# Substitutions in a minibinder against an acyltransferase

The target is 1-acyl-sn-glycerol-3-phosphate acyltransferase from Adonisia turfae.

Target sequence: MNHHPRQREPRLSLLLYYLFKWSVVNPMFRGYFRGRIYGAENMPKTGPVLVVANHASDFDPPIVSSCVRRPVSYMAKQELFKVPVLSPAIRAYGAYPVKRGGSARGAIQAALQQLEKGWAVGVFLQGTRTRDGRIPEPKLGAAMIAAKAQVPLVPVSLWGTHRILPRGGKFPKPLPVTVRIGPSIAPPESTKDKAALRTLTDYCCDRIHAMHDLGR

Starting binder: DRRSRIVRAMESFVRYFRRAGGDPDSIETLSSFVRFARDAGDDDDDDDVRTAAGGFVMKIMSLLFDN

In silico complex, binder last:
Amino acid sequence: MNHHPRQREPRLSLLLYYLFKWSVVNPMFRGYFRGRIYGAENMPKTGPVLVVANHASDFDPPIVSSCVRRPVSYMAKQELFKVPVLSPAIRAYGAYPVKRGGSARGAIQAALQQLEKGWAVGVFLQGTRTRDGRIPEPKLGAAMIAAKAQVPLVPVSLWGTHRILPRGGKFPKPLPVTVRIGPSIAPPESTKDKAALRTLTDYCCDRIHAMHDLGR
Amino acid sequence: DRRSRIVRAMESFVRYFRRAGGDPDSIETLSSFVRFARDAGDDDDDDDVRTAAGGFVMKIMSLLFDN
């Protein structure tokens, strides 16, 4: 373990997290989408952790952060940091920019820096949205980050989010969403064993799919 | 009024996001929420304005996952 026991998100970030959660995300999730949460107790309350999820909707990131009950740090496009009011808020919320023209190594290094500061860091296992919330092509990036940082992975399944804002839709649909949070998974011991990275990646994918298959 | 302030704040964000190089598809999605919130004001349904503003903020947060 290569982090200090008392490191965690700044108090301003926690304040902004609860402000957005209770003013926007939770009313939308609980009220409008009739959201259900199972397994929230599986999410560590403090300390660095890698949150790994399926991805089928634009709304998945704010839903994940609200349901795991602590701020989740995400990478963000550089242009978001140029918007005057938004830039300070998203920096305080833990967003980190990804340099244009940077390598996958640069993105991994930025995630590692957030984990070293004690943040929960969010990644989607495939990296792109899928039509049905399944993960046909899981990527090794999450396993690589977890191995380098020696942090646990927490699998999260989002069910139903592919329907709430369909492509070309003008208004979110009040359709049900369920989030399931699974037990933490230990990181691989080393980044040098590619087979171990693949095995962990496939295991995470299987856990997410098993939870997703439970449906509503 | 509060509704007008919400719509103007949303419009201001879209303007700055476009100037910052925001992608056209995201600008169109955000703009559709602005239009819905503006049009709802004539028939006074606070739930519709709140839902449009909520969707707008959630779309902004979703941009944090651009891969």

All structures and binding outcomes here are computed predictions, untested by experiment.

## Variant 1

Binder Phe33, in helix 2, rests against target Leu165 and Pro172, while Lys59, in binder helix 3, forms a salt bridge with target Asp58. What follows from tryptophan in place of Phe33 and arginine in place of Lys59?

Predicted affinity decreases, so the starting design remains the template. No reliable pose emerges to show whether either larger side chain fits.

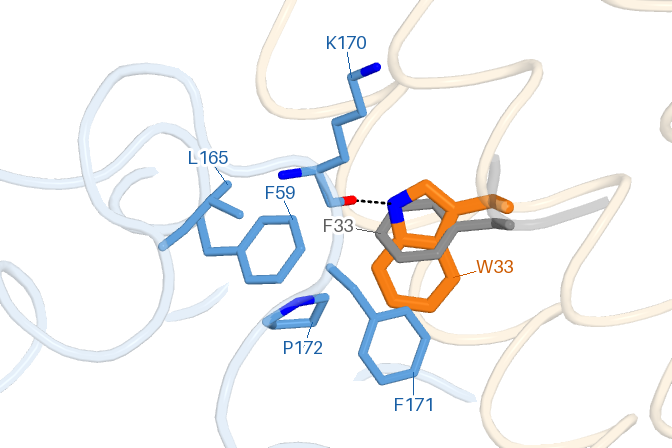
Tryptophan (new, orange) in place of Phe33 (old, gray), with target residues (blue) including Leu165 and Pro172. The close-ups each come from a single predicted structure, whose polar contacts are dashed; a bond that most other predictions lack is treated as absent in the text.

## Variant 2

Binder Phe36 touches target Phe171. How does leucine in place of Phe36 fare alongside aspartate in place of the salt-bridging Lys59?

The pair is predicted to be damaging and is dropped. Repulsion from target Asp58 is plausible, but the pose is uncertain, and variant 1 suffers even with the positive charge preserved.

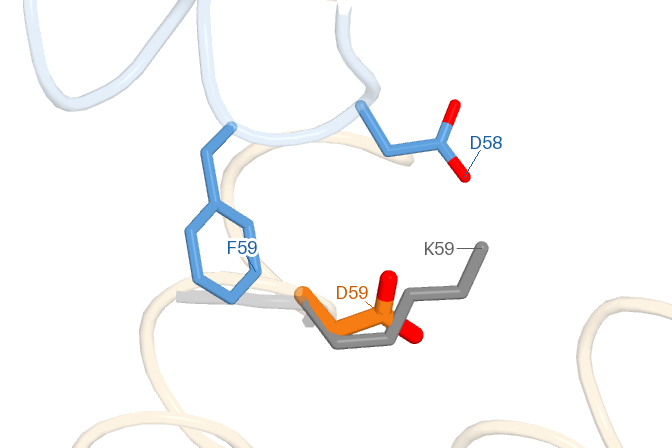
Aspartate in place of Lys59, with target Asp58 and Phe59.

## Variant 3

What about methionine in place of Tyr16, which meets target Val83 and Pro84 from helix 1, and alanine in place of Ile60, which meets target Leu86?

They are predicted to be neutral, and the template stays. Methionine keeps both partners, suggesting that the ring is dispensable. Alanine only grazes Leu86, and binder Asp23 loses its salt bridge to target Lys77.

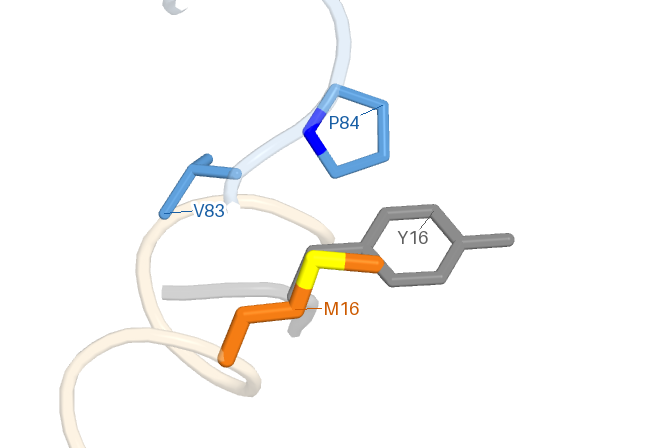
Methionine in place of Tyr16, with target Val83 and Pro84.

## Variant 4

Binder Thr51, in helix 3, faces target Met28, Tyr32 and Phe171. What comes of isoleucine in place of Thr51, with histidine in place of Phe36, also beside Phe171?

The modelled interaction gets stronger, making this the template. Both positions keep their partners. Isoleucine probably suits the hydrophobic patch better than threonine's hydroxyl does, although histidine may contribute.

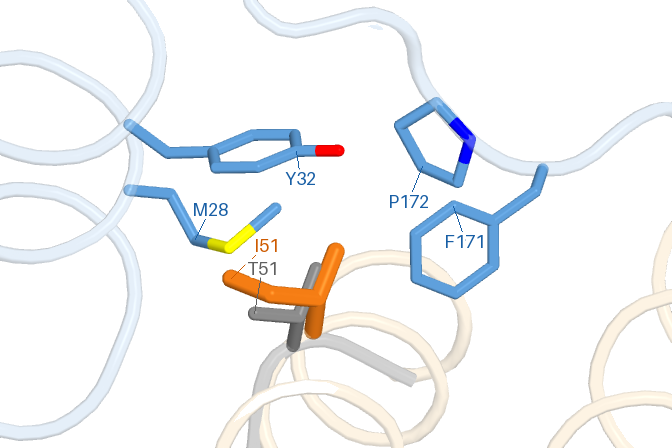
Isoleucine in place of Thr51, with target Met28, Tyr32 and Phe171.

## Variant 5

Binder Thr29 skims target Gly169, Phe33 contacts target Leu165 and Lys170 through Pro172, and Leu63 meets target Leu80. What happens with valine in place of both Thr29 and Phe33, and isoleucine in place of Leu63?

The set is predicted to be deleterious and is discarded. Val29 remains peripheral and Ile63 keeps its partner, but Val33 retains only target Phe171. Losing the broad ring may be the main cost.

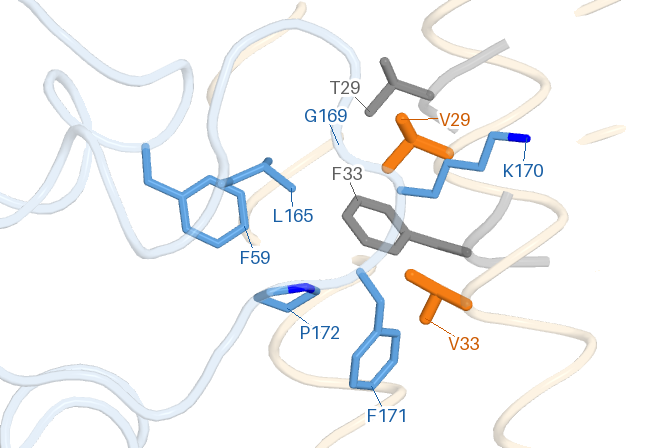
Valine in place of Phe33 and Thr29, with target Leu165 and Gly169 through Pro172.

## Variant 6

Binder His36 touches target Phe171, Asp48 hardly reaches it, and Phe65 lies against target Pro61, Tyr74 and Phe124. How about valine in place of both His36 and Asp48, with isoleucine in place of Phe65?

Predicted affinity holds steady, as does the template. Both valines contact Phe171, while Ile65 keeps the old partners and adds a backbone hydrogen bond with target Met75. Extra contacts need not bring a gain.

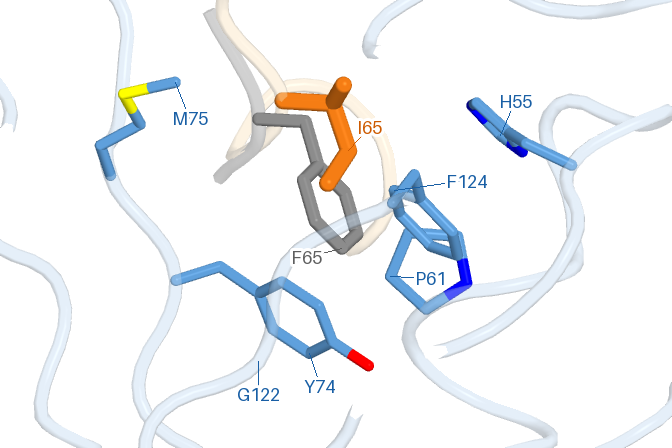
Isoleucine in place of Phe65, with target Pro61, Tyr74, Met75 and Phe124.

## Variant 7

Binder Gly22, in a loop, brushes target Glu79, Ala52 brushes target Phe171, and Ile60 leans on target Leu86. What results from asparagine in place of Gly22, tryptophan in place of Ala52 and alanine in place of Ile60?

Predicted affinity decreases sharply, with no dependable pose, and nothing is kept. Since Ala60 is tolerated in variant 3, suspicion falls on tryptophan's bulk or the loss of glycine's flexibility.

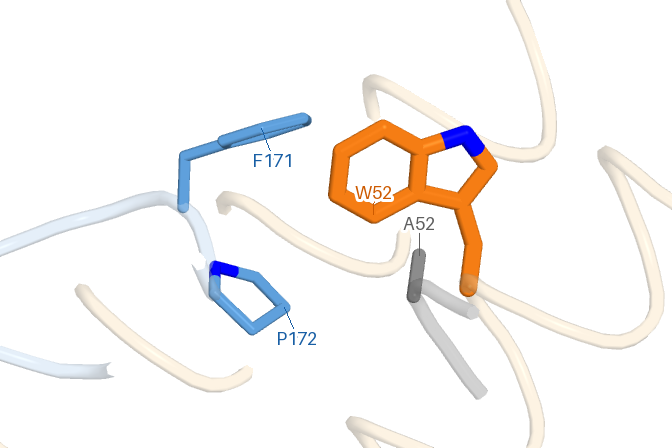
Tryptophan in place of Ala52, with target Phe171 and Pro172.

## Variant 8

Binder Ile51 covers target Met28, Tyr32 and Phe171, and Phe65 covers target Pro61, Tyr74 and Phe124. What do alanine in place of Ile51 and leucine in place of Phe65 do?

The modelled interaction gets weaker, so the template stands. Ala51 scarcely reaches its patch, and Leu65 loses target Phe124. Reduced hydrophobic burial at position 51 is a likely cause, though not an isolated one.

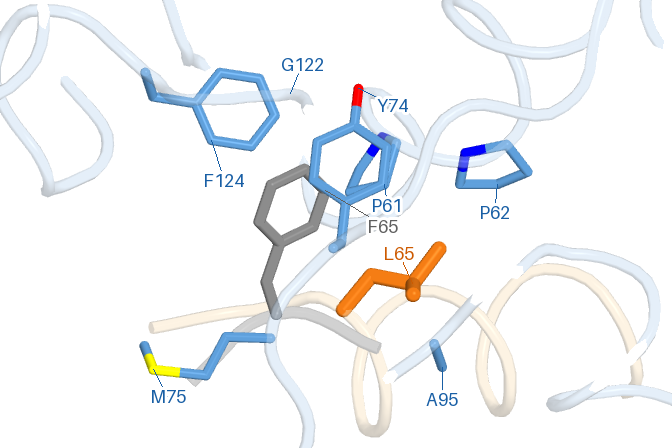
Leucine in place of Phe65, with target Pro61, Tyr74 and Phe124.

## Variant 9

Binder Phe33 lies along the target loop around Phe171, and the terminal Asn67 hydrogen-bonds to target His55. What is the effect of lysine in place of Phe33 and arginine in place of Asn67?

The pair is predicted to be severely damaging and is rejected. No trustworthy pose explains why, though a charge may sit poorly against that largely nonpolar surface.

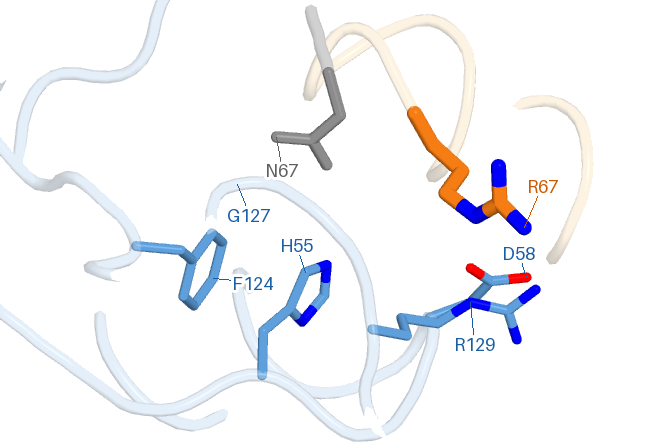
Arginine in place of Asn67, with target His55, Asp58 and Arg129.

## Variant 10

Binder Gly54 just reaches target Val24 and Met28, while Phe65 contacts target Pro61, Tyr74 and Phe124. How do arginine in place of Gly54 and alanine in place of Phe65 fare?

Predicted affinity increases, and both enter the template. Arg54 lies across target Val24, Pro27 and Met28 and hydrogen-bonds to the backbone of target Ser23, apparently using both its hydrocarbon stem and its polar tip. Ala65 loses Phe124 but gains a backbone hydrogen bond with target Met75, so a ring seems unnecessary there.

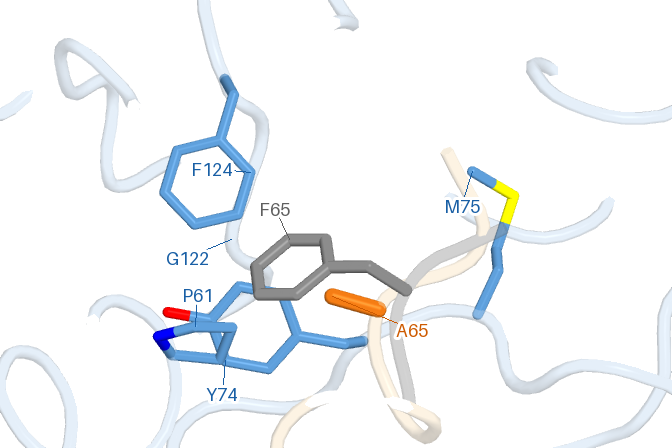
Alanine in place of Phe65, with target Pro61, Tyr74 and Met75.

## Variant 11

Binder Asp23 pairs with target Lys77, and Ile51 sits on target Met28, Tyr32 and Phe171. What changes with glutamate in place of Asp23 and leucine in place of Ile51?

The substitutions are predicted to be tolerated but are not adopted. The salt bridge and hydrophobic contacts persist, presumably because each side chain keeps its chemical character.

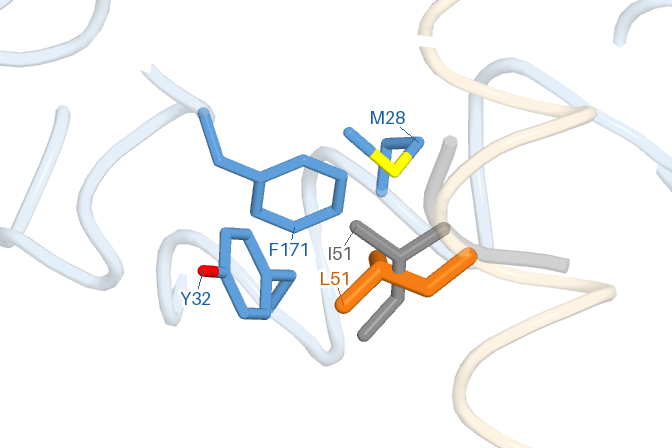
Leucine in place of Ile51, with target Met28, Tyr32 and Phe171.

## Variant 12

In binder helix 3, Asp48 grazes target Phe171, Gly55 grazes target Met28 and Phe59, and Leu64 contacts target Ala76, Ile90, Tyr93 and Ala95, with a backbone hydrogen bond to Met75. What follows from glycine in place of Asp48 and phenylalanine in place of both Gly55 and Leu64?

The combination is predicted to be advantageous and becomes the template. Phe55 nestles among target Met28, Tyr32, Phe33, Phe59, Phe171 and Pro172, plausibly filling an aromatic pocket. Phe64 meets target Leu86, Ala89, Ile90 and Tyr93, while Gly48 makes no lasting contact. Their contributions cannot be separated.

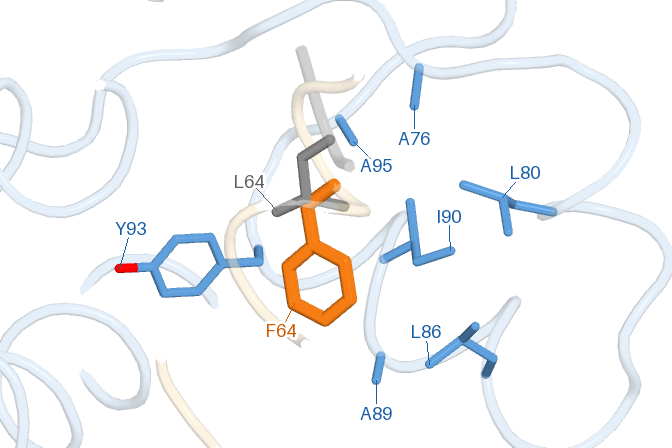
Phenylalanine in place of Leu64, with target Leu86, Ala89, Ile90 and Tyr93.

## Variant 13

Binder Phe17 and Leu63 lightly contact target Leu80, and binder Phe33 meets target Phe59, Phe171 and Pro172. What about tryptophan in place of Phe17, tyrosine in place of Phe33 and proline in place of Leu63?

The modelled interaction gets weaker, and none is retained. Trp17 and Pro63 settle against Leu80, but Tyr33 loses target Phe59, and binder Met61 loses target Val25 and Pro62. Proline may distort helix 3, and tyrosine's hydroxyl may fit poorly.

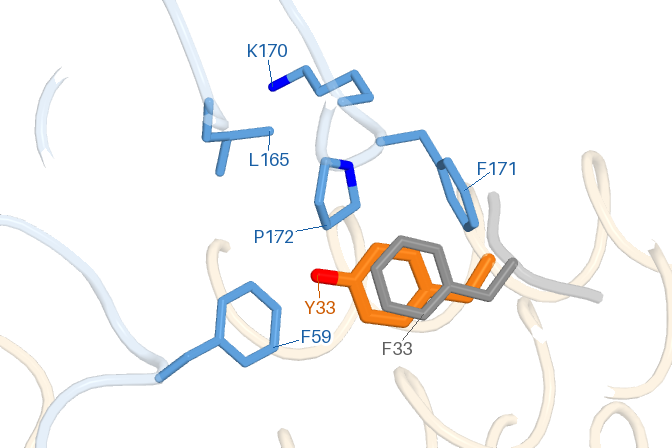
Tyrosine in place of binder Phe33, with target Phe59, Phe171 and Pro172.

## Variant 14

Binder Val57 touches target Phe20 and Val24, Ala65 touches target Pro61 and Tyr74, and Asp66 touches target Lys77. What comes of isoleucine in place of Val57, proline in place of Ala65 and isoleucine in place of Asp66?

Predicted affinity decreases, leaving the template unchanged. Ile57 loses Phe20, and Pro65 and Ile66 make only glancing contacts. Proline, which lacks a backbone amide hydrogen, may unsettle the helix end.

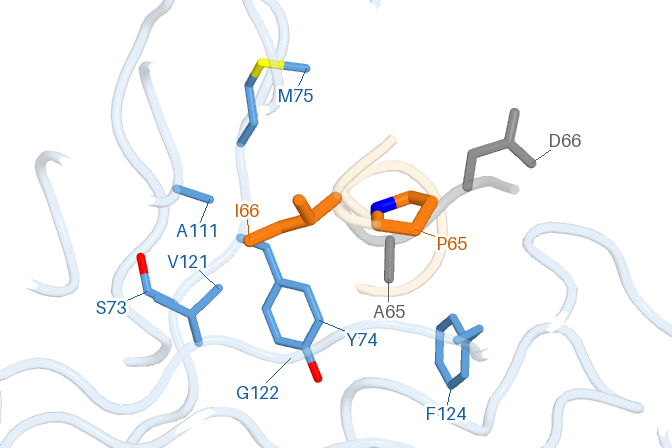
Isoleucine in place of Asp66 and proline in place of Ala65, with target Tyr74 and Met75 and the old binder overlaid on the new pose.

## Variant 15

In binder helix 2, Asp25 has no stable target contact, while Ser32 hydrogen-bonds to the backbone of target Lys170. How do tryptophan in place of Asp25 and threonine in place of Ser32 fare?

They are predicted to be neutral and are not kept. Trp25 finds no steady partner, and Thr32 bonds to the backbone of target Gly169, probably an even exchange.

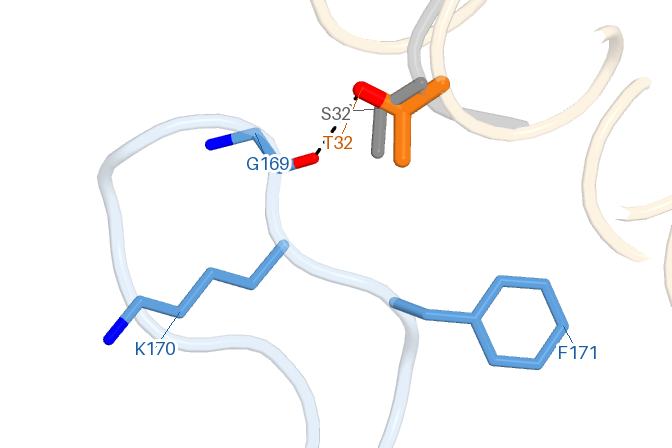
Threonine in place of Ser32, with target Gly169 and Lys170.

## Variant 16

Binder Ser32 and Asn67 hydrogen-bond to target Lys170 and His55, respectively. What happens with asparagine in place of Ser32 and glutamine in place of Asn67?

The modelled interaction stays about as strong, and the template remains. Both bonds give way to packing, Asn32 against target Lys170 and Gln67 against target Met75, which may compensate.

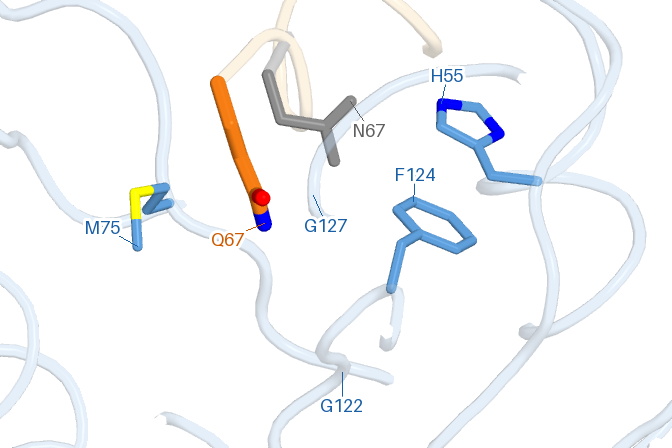
Glutamine in place of Asn67, with target His55 and Met75.

## Variant 17

Binder Val7, in helix 1, has no regular target partner. What results from threonine in place of Val7, plus asparagine in place of Ser32, which bonds to target Lys170?

Predicted affinity is essentially unchanged, and neither is adopted. Thr7 stays off the interface and Asn32 again rests on Lys170, suggesting that serine's hydrogen bond is replaceable.

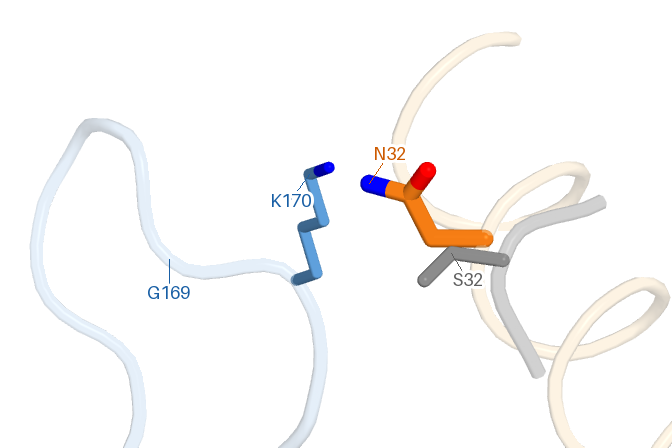
Asparagine in place of Ser32, with target Gly169 and Lys170.

## What the predictions favor

The best design is variant 12, with a far stronger modelled interaction than the start. It carries His36, Gly48, Ile51, Arg54, Phe55, Phe64 and Ala65.

Final binder: DRRSRIVRAMESFVRYFRRAGGDPDSIETLSSFVRHARDAGDDDDDDGVRIAARFFVMKIMSLFADN

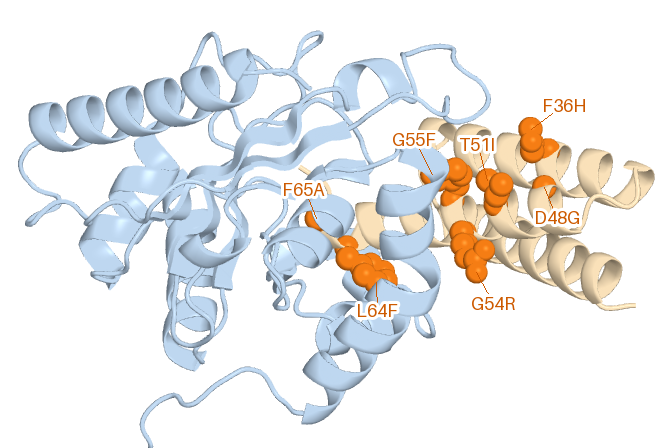
The final complex, with the target pale blue, the binder pale orange and side chains that differ from the start as orange spheres.

The predictions favor a broad hydrophobic face on binder helix 3: isoleucine or leucine at 51, phenylalanine at 55 among the target's aromatic rings, and phenylalanine at 64 beside target Tyr93, supported by binder Val57, Met58 and Met61. From helix 2, binder Phe33 covers target Phe171 and Pro172. Favored polar contacts join Arg54 to the target's Ser23 backbone and Lys59 to target Asp58. Binder position 32 accepts several small polar residues, and 65 accepts alanine or isoleucine.

Because substitutions come in groups, the cautions are inferences. The predictions disfavor variants that replace binder Phe33 or Lys59, shrink position 51 to alanine, put tryptophan at 52 or bring proline into helix 3.